# Reading a minibinder interface on a flavin reductase-like protein

The target is a protein from Actinomycetes that contains a flavin reductase-like domain, and the sequence used here may be just one domain of it.

Target sequence: MMAEPLFDSAEFRQVCGHFPTGVTAVTAVTAGGAVAALTVNSFTSVSLHPAKVLFCVTSFSSSFPVLMDADRIAVHILSQDQEDVARRFATSGLSGEQRLDGVSWVPGPDGVPLLPDTPAILAGRRDEVITSGDHVIVLIDVDRVHLKPTDVPALSFYRGRFVTPSRTTE

The site combines strands, helices and exposed loops, with aromatic patches set among polar groups. The binder is a 74-residue minibinder that meets it mainly through its first helix and the long loop that follows.

Starting binder: MTRRERRQRIREVKKELRDLEAQYRAMKAFLQGEPLLHGGLGDGDIDEKPIPRKMDEAADRYNYLKELLAELEQ

The predicted pose of the binder on its target:
Amino acid sequence: MMAEPLFDSAEFRQVCGHFPTGVTAVTAVTAGGAVAALTVNSFTSVSLHPAKVLFCVTSFSSSFPVLMDADRIAVHILSQDQEDVARRFATSGLSGEQRLDGVSWVPGPDGVPLLPDTPAILAGRRDEVITSGDHVIVLIDVDRVHLKPTDVPALSFYRGRFVTPSRTTE
Amino acid sequence: MTRRERRQRIREVKKELRDLEAQYRAMKAFLQGEPLLHGGLGDGDIDEKPIPRKMDEAADRYNYLKELLAELEQ
């Protein structure tokens, strides 16, 4: 029997929420044409050589089978103008196809759905998947990036709310 | 099986047992209305309908691995 921690799940979530994050929209496609579309804020860069990023998802996510079978995965770093996308991709009861039907998207060169209004997009192939407790870490070998210059602030998540940076510090 | 291979297999089985327990607890907590990590941002990506079956599958796998571990540690 493992020792119980000195905190409960609610306290842990509150503490983690004090770390501001960006917000991403992750899309994926399998060779059979199944798609995933989900909101994730557990994104980080991992490596330069080779280029790698990661995100985390629970092993019982409805997107999990598609993510494990996917040929291509795209990570969209969202701007404040895309809060509606972030909310839609986080909406309960919608399939990946249904989520995409409500937003502006185009098929990428390899069939992966791309959100063309997004200022920063990373795409690649799933590398390693690491199970750790109730989540998996999904590593992606990045082979394409797109960056569109913009003055629109990033969409962020802080203490359970979507927020946006309003100013840079001096 | 060599002594080294047996020790490695034991470590792998013990890890999978811990992860299965964590996954089972998380599924149960979600069905009871507890939000996931990150203040619920990813909660909408969960379909409740298959969760009871996934919990049964996790429990079956857990029991199988407990028996395997007992054999490996003999």

All structures here are computational predictions, and every outcome comes from evaluating the modelled interface rather than from measurement. Each variant is compared with the reference, the best design so far, which is initially the starting binder.

## 1. Asp45→Asn

Binder Asp45, in the long loop, packs against target Leu38, hydrogen-bonds to target Ser61, Ser62 and Ser63, and forms a salt bridge with target Arg99. With asparagine here, predicted affinity is essentially unchanged, and the reference stays.

Asn45 keeps the Leu38 contact and hydrogen-bonds through its backbone to Ser61 and Ser62. The side-chain bonds to the serines disappear, and a hydrogen bond to Arg99 replaces the salt bridge. The charge therefore seems dispensable when a similarly shaped polar group takes its place.

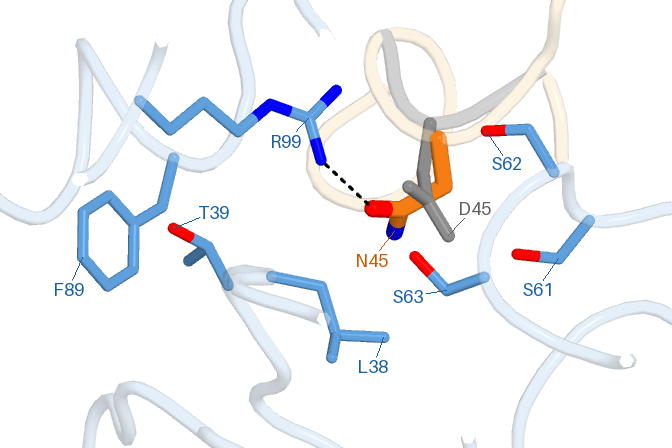
Asp45→Asn near target Leu38, Ser61, Ser62, Ser63 and Arg99, with the old side chain in gray, the new one in orange and target residues in blue. These views use one predicted model apiece and draw its polar contacts as dashes; a bond that most other predictions lack is treated as absent in the text.

## 2. Ala26→Leu

Binder Ala26, on the first helix, rests against target Phe60 and Asp134. Predicted affinity falls sharply with leucine, and the variant is dropped.

No reliable binding pose emerges, so there are no new contacts to read. One inference is that alanine's methyl group already fills the available space, and a larger side chain pushes the helix away.

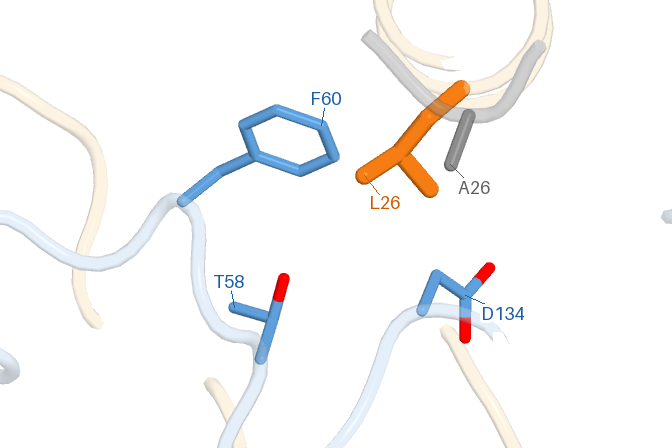
Ala26→Leu beside target Thr58, Phe60 and Asp134.

## 3. Ala26→Tyr

Tyrosine now replaces the same binder alanine next to target Phe60 and Asp134. Predicted affinity falls, and Ala26 is retained.

Tyr26 keeps both contacts and reaches target Thr58 and His135. Elsewhere, binder Gln23 gains contact with target Phe60, and binder Asp47 with target Ser62. More contacts need not make a better interface: the ring may be accommodated only at some cost to the fit of the helix.

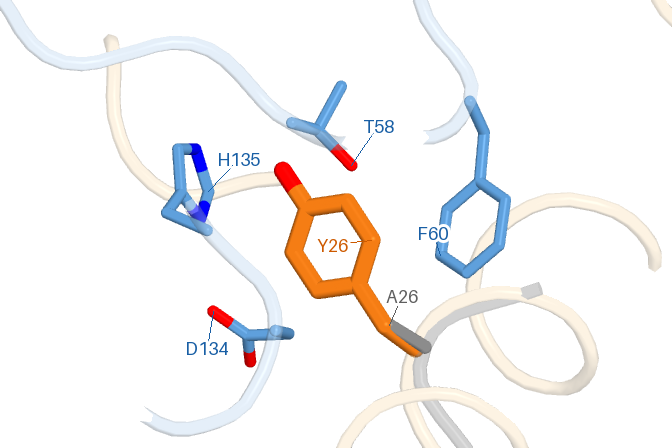
Ala26→Tyr among target Thr58, Phe60, Asp134 and His135.

## 4. Asp47→Ser

Binder Asp47, a loop residue, only grazes target Ser62. The substitution leaves predicted affinity about where it was, and it is not adopted.

The backbone of Ser47 hydrogen-bonds to Ser62, and binder Asp45 gains a bond to the backbone of target Ser63. Exposed hydrogen bonds compete with water, which may explain why these bring no clear benefit.

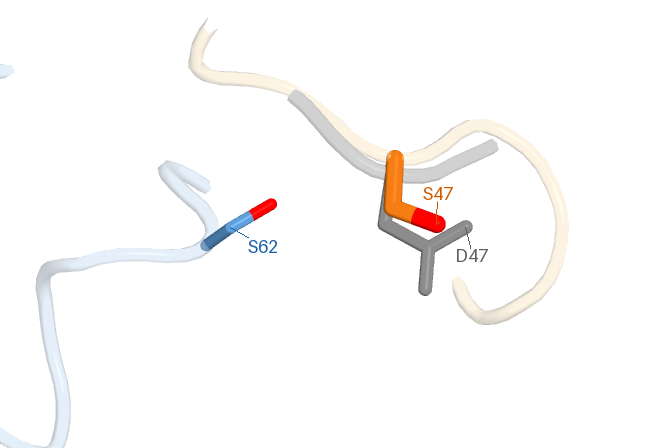
Asp47→Ser next to target Ser62.

## 5. Ala22→Asp/Leu37→Tyr

Binder Ala22 lies against target Gly133 from the first helix, while binder Leu37 contacts target Phe12 from the loop. Together the substitutions cause a large fall in predicted affinity, so neither is kept.

The complex cannot be modelled with confidence. Aspartate may force a charge against the target's backbone, or tyrosine may be too bulky beside Phe12; the two effects cannot be separated.

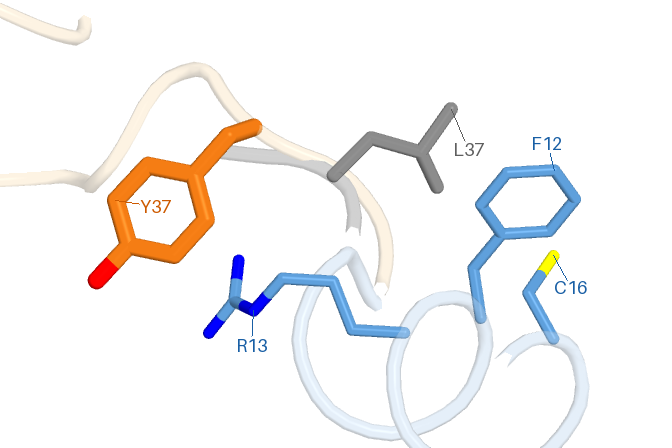
Leu37→Tyr near target Phe12, Arg13 and Cys16.

## 6. Met27→Tyr/Leu37→Ile

Binder Met27, on the first helix, packs against target Phe60, and binder Leu37 against target Phe12. Predicted affinity falls steeply, and the reference stands.

The variant has no trustworthy pose. Tyrosine is less pliable than methionine, and isoleucine branches closer to the backbone than leucine, so either could spoil a fit against an aromatic ring.

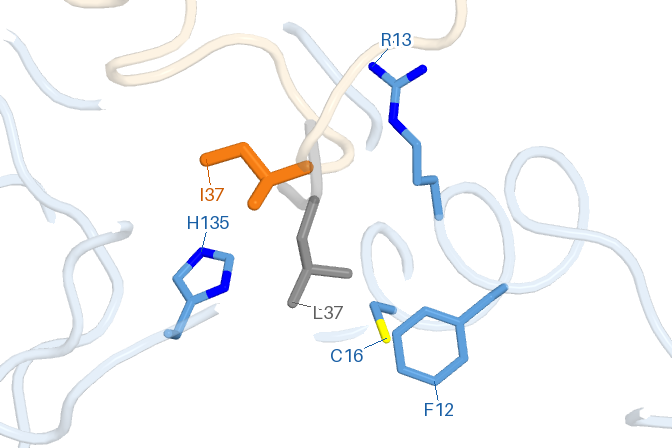
Leu37→Ile with target Phe12, Arg13, Cys16 and His135.

## 7. Ala26→Gln

Glutamine offers a flexible, polar side chain where binder Ala26 meets target Phe60 and Asp134. The result is a large fall in predicted affinity, and the substitution is discarded.

The model finds no convincing placement for the binder. Since polar and nonpolar replacements both lose, limited room is a likelier explanation than polarity.

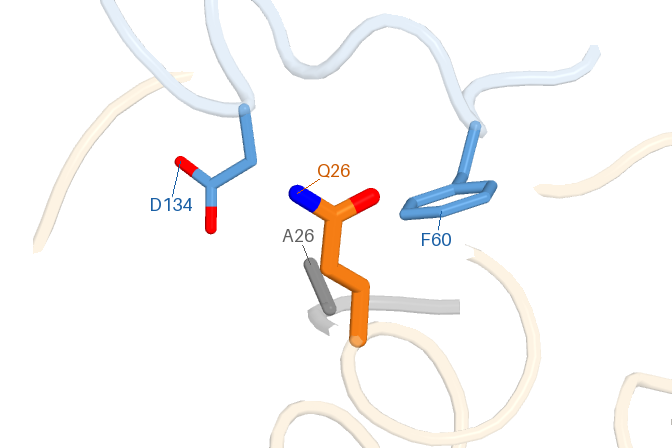
Ala26→Gln beside target Phe60 and Asp134.

## 8. Ala26→Val

Valine adds just two methyl groups to binder Ala26 at its contact with target Phe60 and Asp134. Predicted affinity falls heavily, and alanine stays.

The pose is again uncertain. Even a modest enlargement seems to crowd this spot, and valine also suits helices less well than alanine. Size alone cannot order the results, however, because tyrosine is the largest replacement so far and the least damaging.

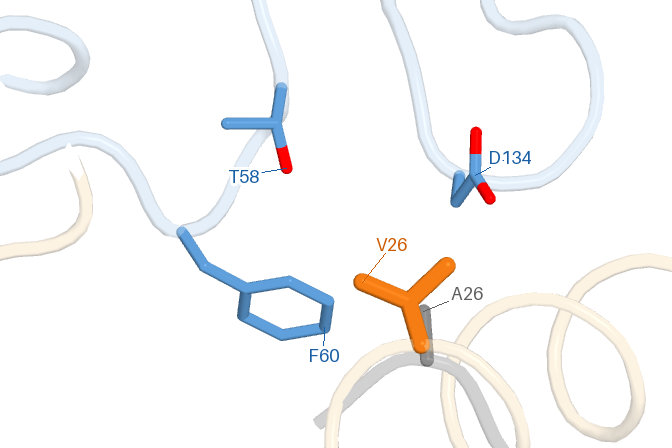
Ala26→Val near target Thr58, Phe60 and Asp134.

## 9. Ala29→Gly/Ile46→Val

Binder Ala29, on the first helix, has no consistent contact with the target, while binder Ile46, in the loop, packs against target Thr58 and Phe60. Predicted affinity rises, and this variant becomes the reference, carrying both substitutions forward.

Gly29 also makes no lasting contact, and Val46 keeps Phe60 but loses Thr58. The contacts do not explain the gain. Trimming either side chain might let the binder settle more comfortably, but neither can be credited alone.

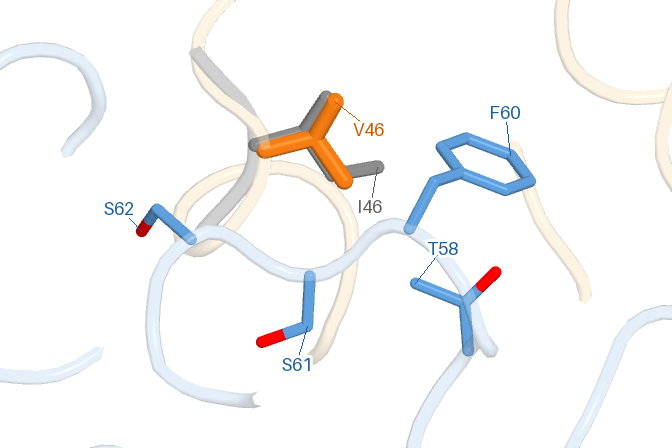
Ile46→Val beside target Thr58, Phe60, Ser61 and Ser62.

## 10. Asp19→Lys/Asp45→Asn

Binder Asp19, on the first helix, touches target Thr131 and hydrogen-bonds to the backbone of target Gly133. Binder Asp45 engages target Leu38, Ser61 to Ser63, and Arg99. With both replaced, predicted affinity falls a long way, and the pair is rejected.

No dependable pose is obtained. Asn45 is tolerated on its own in variant 1, so suspicion rests on Lys19, although it is not tested alone. Lysine reverses the charge and cannot accept a hydrogen bond from a backbone NH as aspartate can.

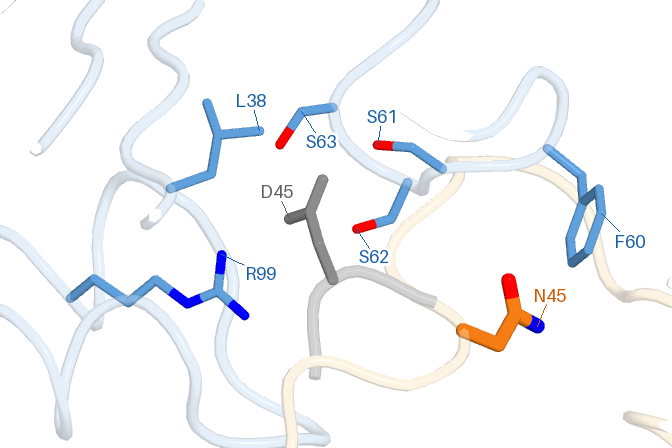
Asp45→Asn, with the variant laid onto the earlier design's pose, near target Leu38, Ser61, Ser62, Ser63 and Arg99.

## 11. Glu21→Ala

Binder Glu21, on the first helix, brushes target Met1 and Met2. Predicted affinity holds roughly steady with alanine, and the reference is unchanged.

Ala21 has no persistent target contact. A glancing touch on the end of a chain, which is often mobile, probably contributes little.

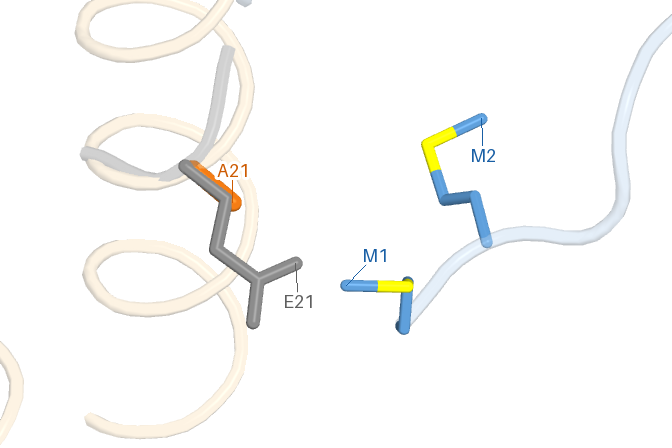
Glu21→Ala near target Met1 and Met2.

## 12. Ala22→Asp/Gly44→Asp

Binder Ala22 sits against target Gly133, and the backbone of binder Gly44, in the loop, hydrogen-bonds to target Arg99. Predicted affinity falls markedly, and both original residues remain.

The binder cannot be confidently positioned. Asp22 appears in two heavily penalized variants, which is suggestive but does not isolate it. Gly44 may also matter, since glycine permits backbone angles that other residues find costly, and a nearby arginine does not guarantee a useful salt bridge.

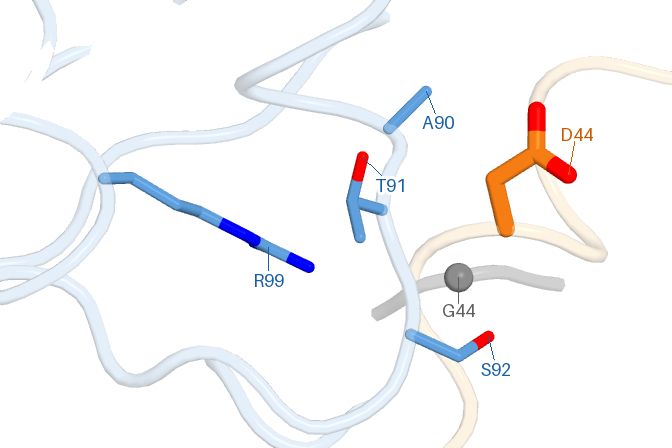
Gly44→Asp near target Ala90, Thr91, Ser92 and Arg99.

## 13. Leu36→Phe

In the current reference, binder Leu36 packs from the loop against target Thr58 and Phe60. Phenylalanine makes predicted affinity fall, so leucine is kept.

Phe36 touches the same two residues, and the contacts alone do not account for the loss. A flat, rigid ring may fit this surface less closely than leucine does.

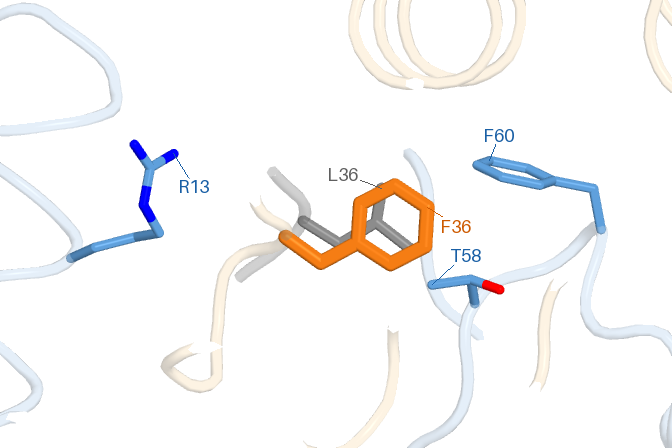
Leu36→Phe with target Arg13, Thr58 and Phe60.

## 14. Gly42→Glu

Binder Gly42 lies in the long loop without a stable contact to the target. With glutamate, predicted affinity rises, and the variant becomes the new reference.

Glu42 packs against target Thr58 and His135, and hydrogen-bonds to both the backbone of Thr58 and His135. The likely reason for the gain is that its long side chain spans an unused gap and delivers a carboxylate to available hydrogen-bond donors, with no existing side chain sacrificed.

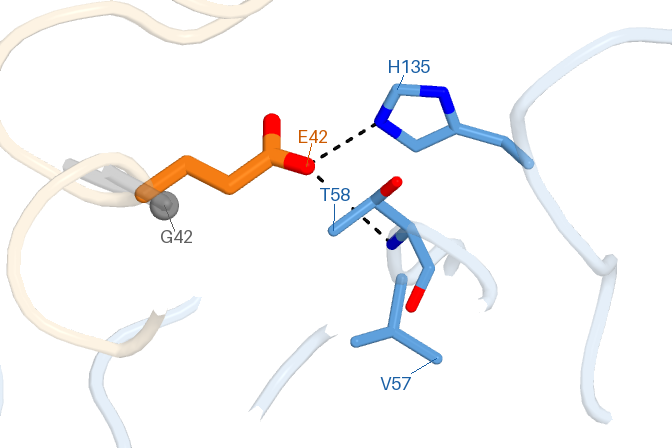
Gly42→Glu beside target Val57, Thr58 and His135.

## 15. Ala26→Phe/Val46→Asn

Binder Ala26 contacts target Phe60 and Asp134, and binder Val46 also rests on Phe60. A steep fall in predicted affinity follows, and the reference stays.

The modelled complex is too uncertain to interpret. Phe26 would fit the pattern of crowding at that position, while Asn46 puts a polar amide against an aromatic surface. Either or both could be responsible.

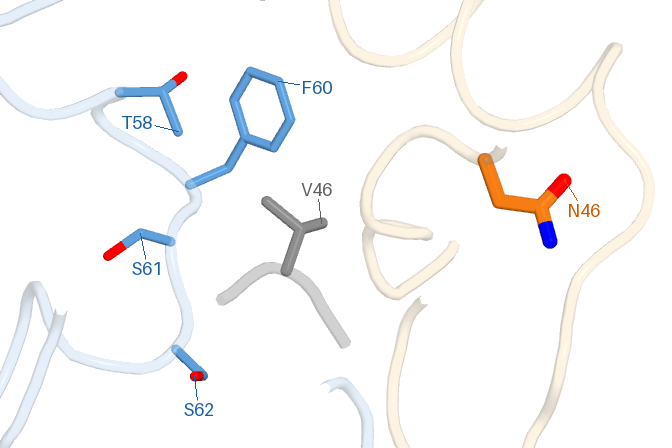
Val46→Asn, with the variant laid onto the earlier design's pose, near target Thr58, Phe60, Ser61 and Ser62.

## 16. Ile51→Leu/Gln74→Ala

Binder Ile51, on the second helix, packs against target Phe60, whereas the binder's C-terminal Gln74 makes no regular contact. There is no appreciable change in predicted affinity, and neither substitution is carried forward.

Leu51 preserves the Phe60 contact, and Ala74 stays out of the interface. Binder Leu37 loses its packing on target His135, and binder Glu42 its packing on target Thr58, without evident net cost. Position 51 appears to accept either aliphatic shape.

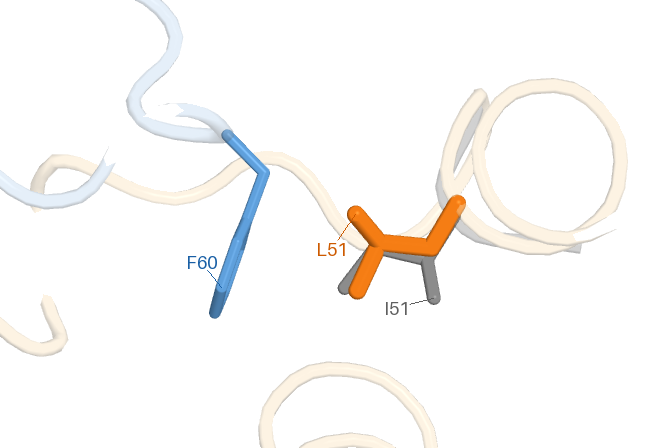
Ile51→Leu against target Phe60.

## 17. Met27→Glu

Binder Met27 lays its nonpolar side chain against target Phe60. Predicted affinity falls sharply with glutamate, and methionine remains.

No credible pose is found. A carboxylate is costly to strip of water and a poor partner for the face of a phenyl ring. Along with variant 6, this is consistent with a preference for a flexible, nonpolar side chain here.

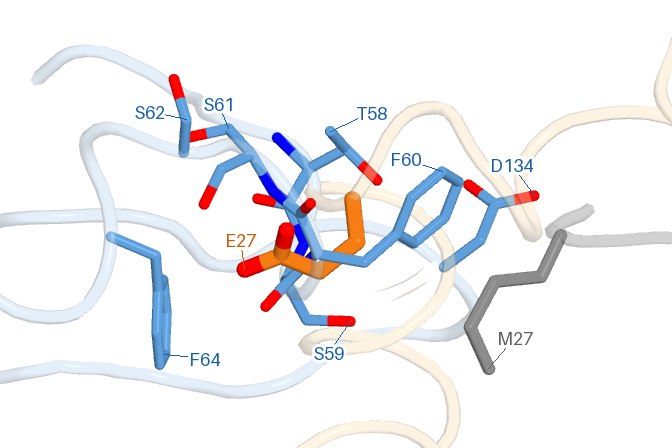
Met27→Glu, with the variant laid onto the earlier design's pose, near target Thr58, Ser59, Phe60 and Asp134.

## 18. Asp45→Asn

This substitution is now made in the reference containing Gly29, Glu42 and Val46, where binder Asp45 still contacts target Leu38, Ser61 to Ser63, and Arg99. Predicted affinity barely moves, and aspartate is retained.

Asn45 hydrogen-bonds to Arg99 and, through its backbone, to Ser61 and Ser62, but no longer packs on Leu38. Similar results in two backgrounds support the inference that hydrogen bonding matters more here than charge.

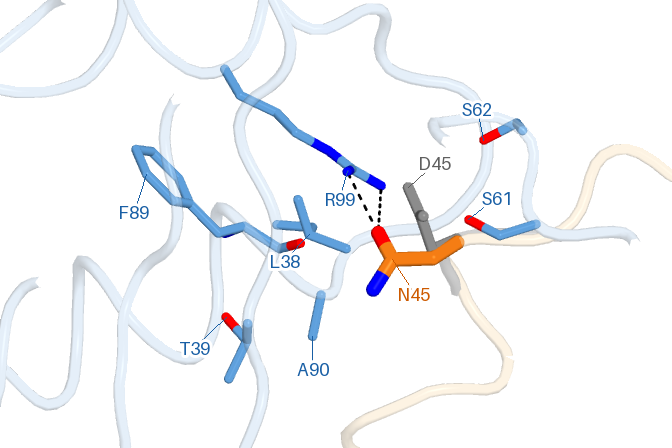
Asp45→Asn among target Leu38, Ser61, Ser62 and Arg99.

## What this target wants from a binder

The best design is variant 14, which differs from the start by Ala29→Gly/Gly42→Glu/Ile46→Val. Its predicted affinity is far higher than that of the starting binder, and its interface is modelled with confidence.

Final binder: MTRRERRQRIREVKKELRDLEAQYRAMKGFLQGEPLLHGGLEDGDVDEKPIPRKMDEAADRYNYLKELLAELEQ

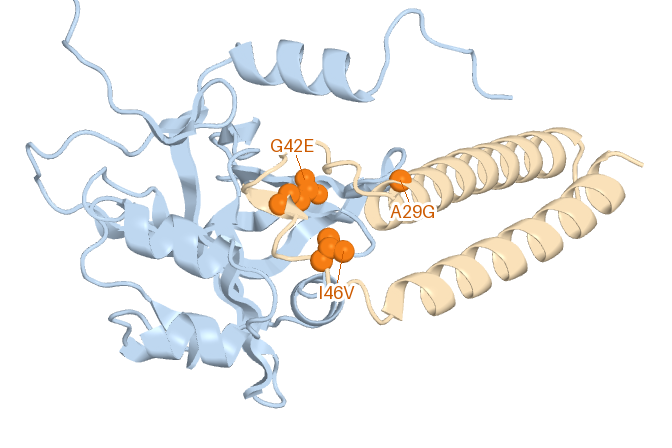
The whole final complex, with the target in pale blue, the binder in pale orange and the side chains that differ from the start as orange spheres.

The predictions favor a close-fitting, nonpolar surround for target Phe60, supplied by binder Ala26, Met27, Leu36, Val46 and Ile51. Position 26 does best as alanine, 27 as methionine, and 36 as leucine rather than phenylalanine, while 51 accepts isoleucine or leucine. Val46 is favored together with Gly29, though their separate contributions are unknown.

Around this patch, the predictions favor well-placed hydrogen bonds: binder Glu42 to target Thr58 and His135, and aspartate or asparagine at binder position 45 to target Arg99 and the serine-rich loop. Binder Asp19, Ala22, Leu37 and Gly44 look worth preserving, although the evidence comes only from paired substitutions.

Other modelled contacts are never tested directly. Binder Lys15 and Gln23 bond to the target backbone at Thr131 and Gly133, respectively. Binder Glu34 and Pro35 engage target Arg13, binder His38 bonds to target Asn41, and binder Leu41 packs against target Thr39, Asn41, Phe157 and Phe162.

The changes to avoid, according to these predictions, are added bulk at binder position 26, a negative charge at 27, and probably charged replacements such as Lys19 or Asp22 where the first helix meets the target's backbone. Changes at peripheral binder positions 21, 47 and 74 appear to offer little.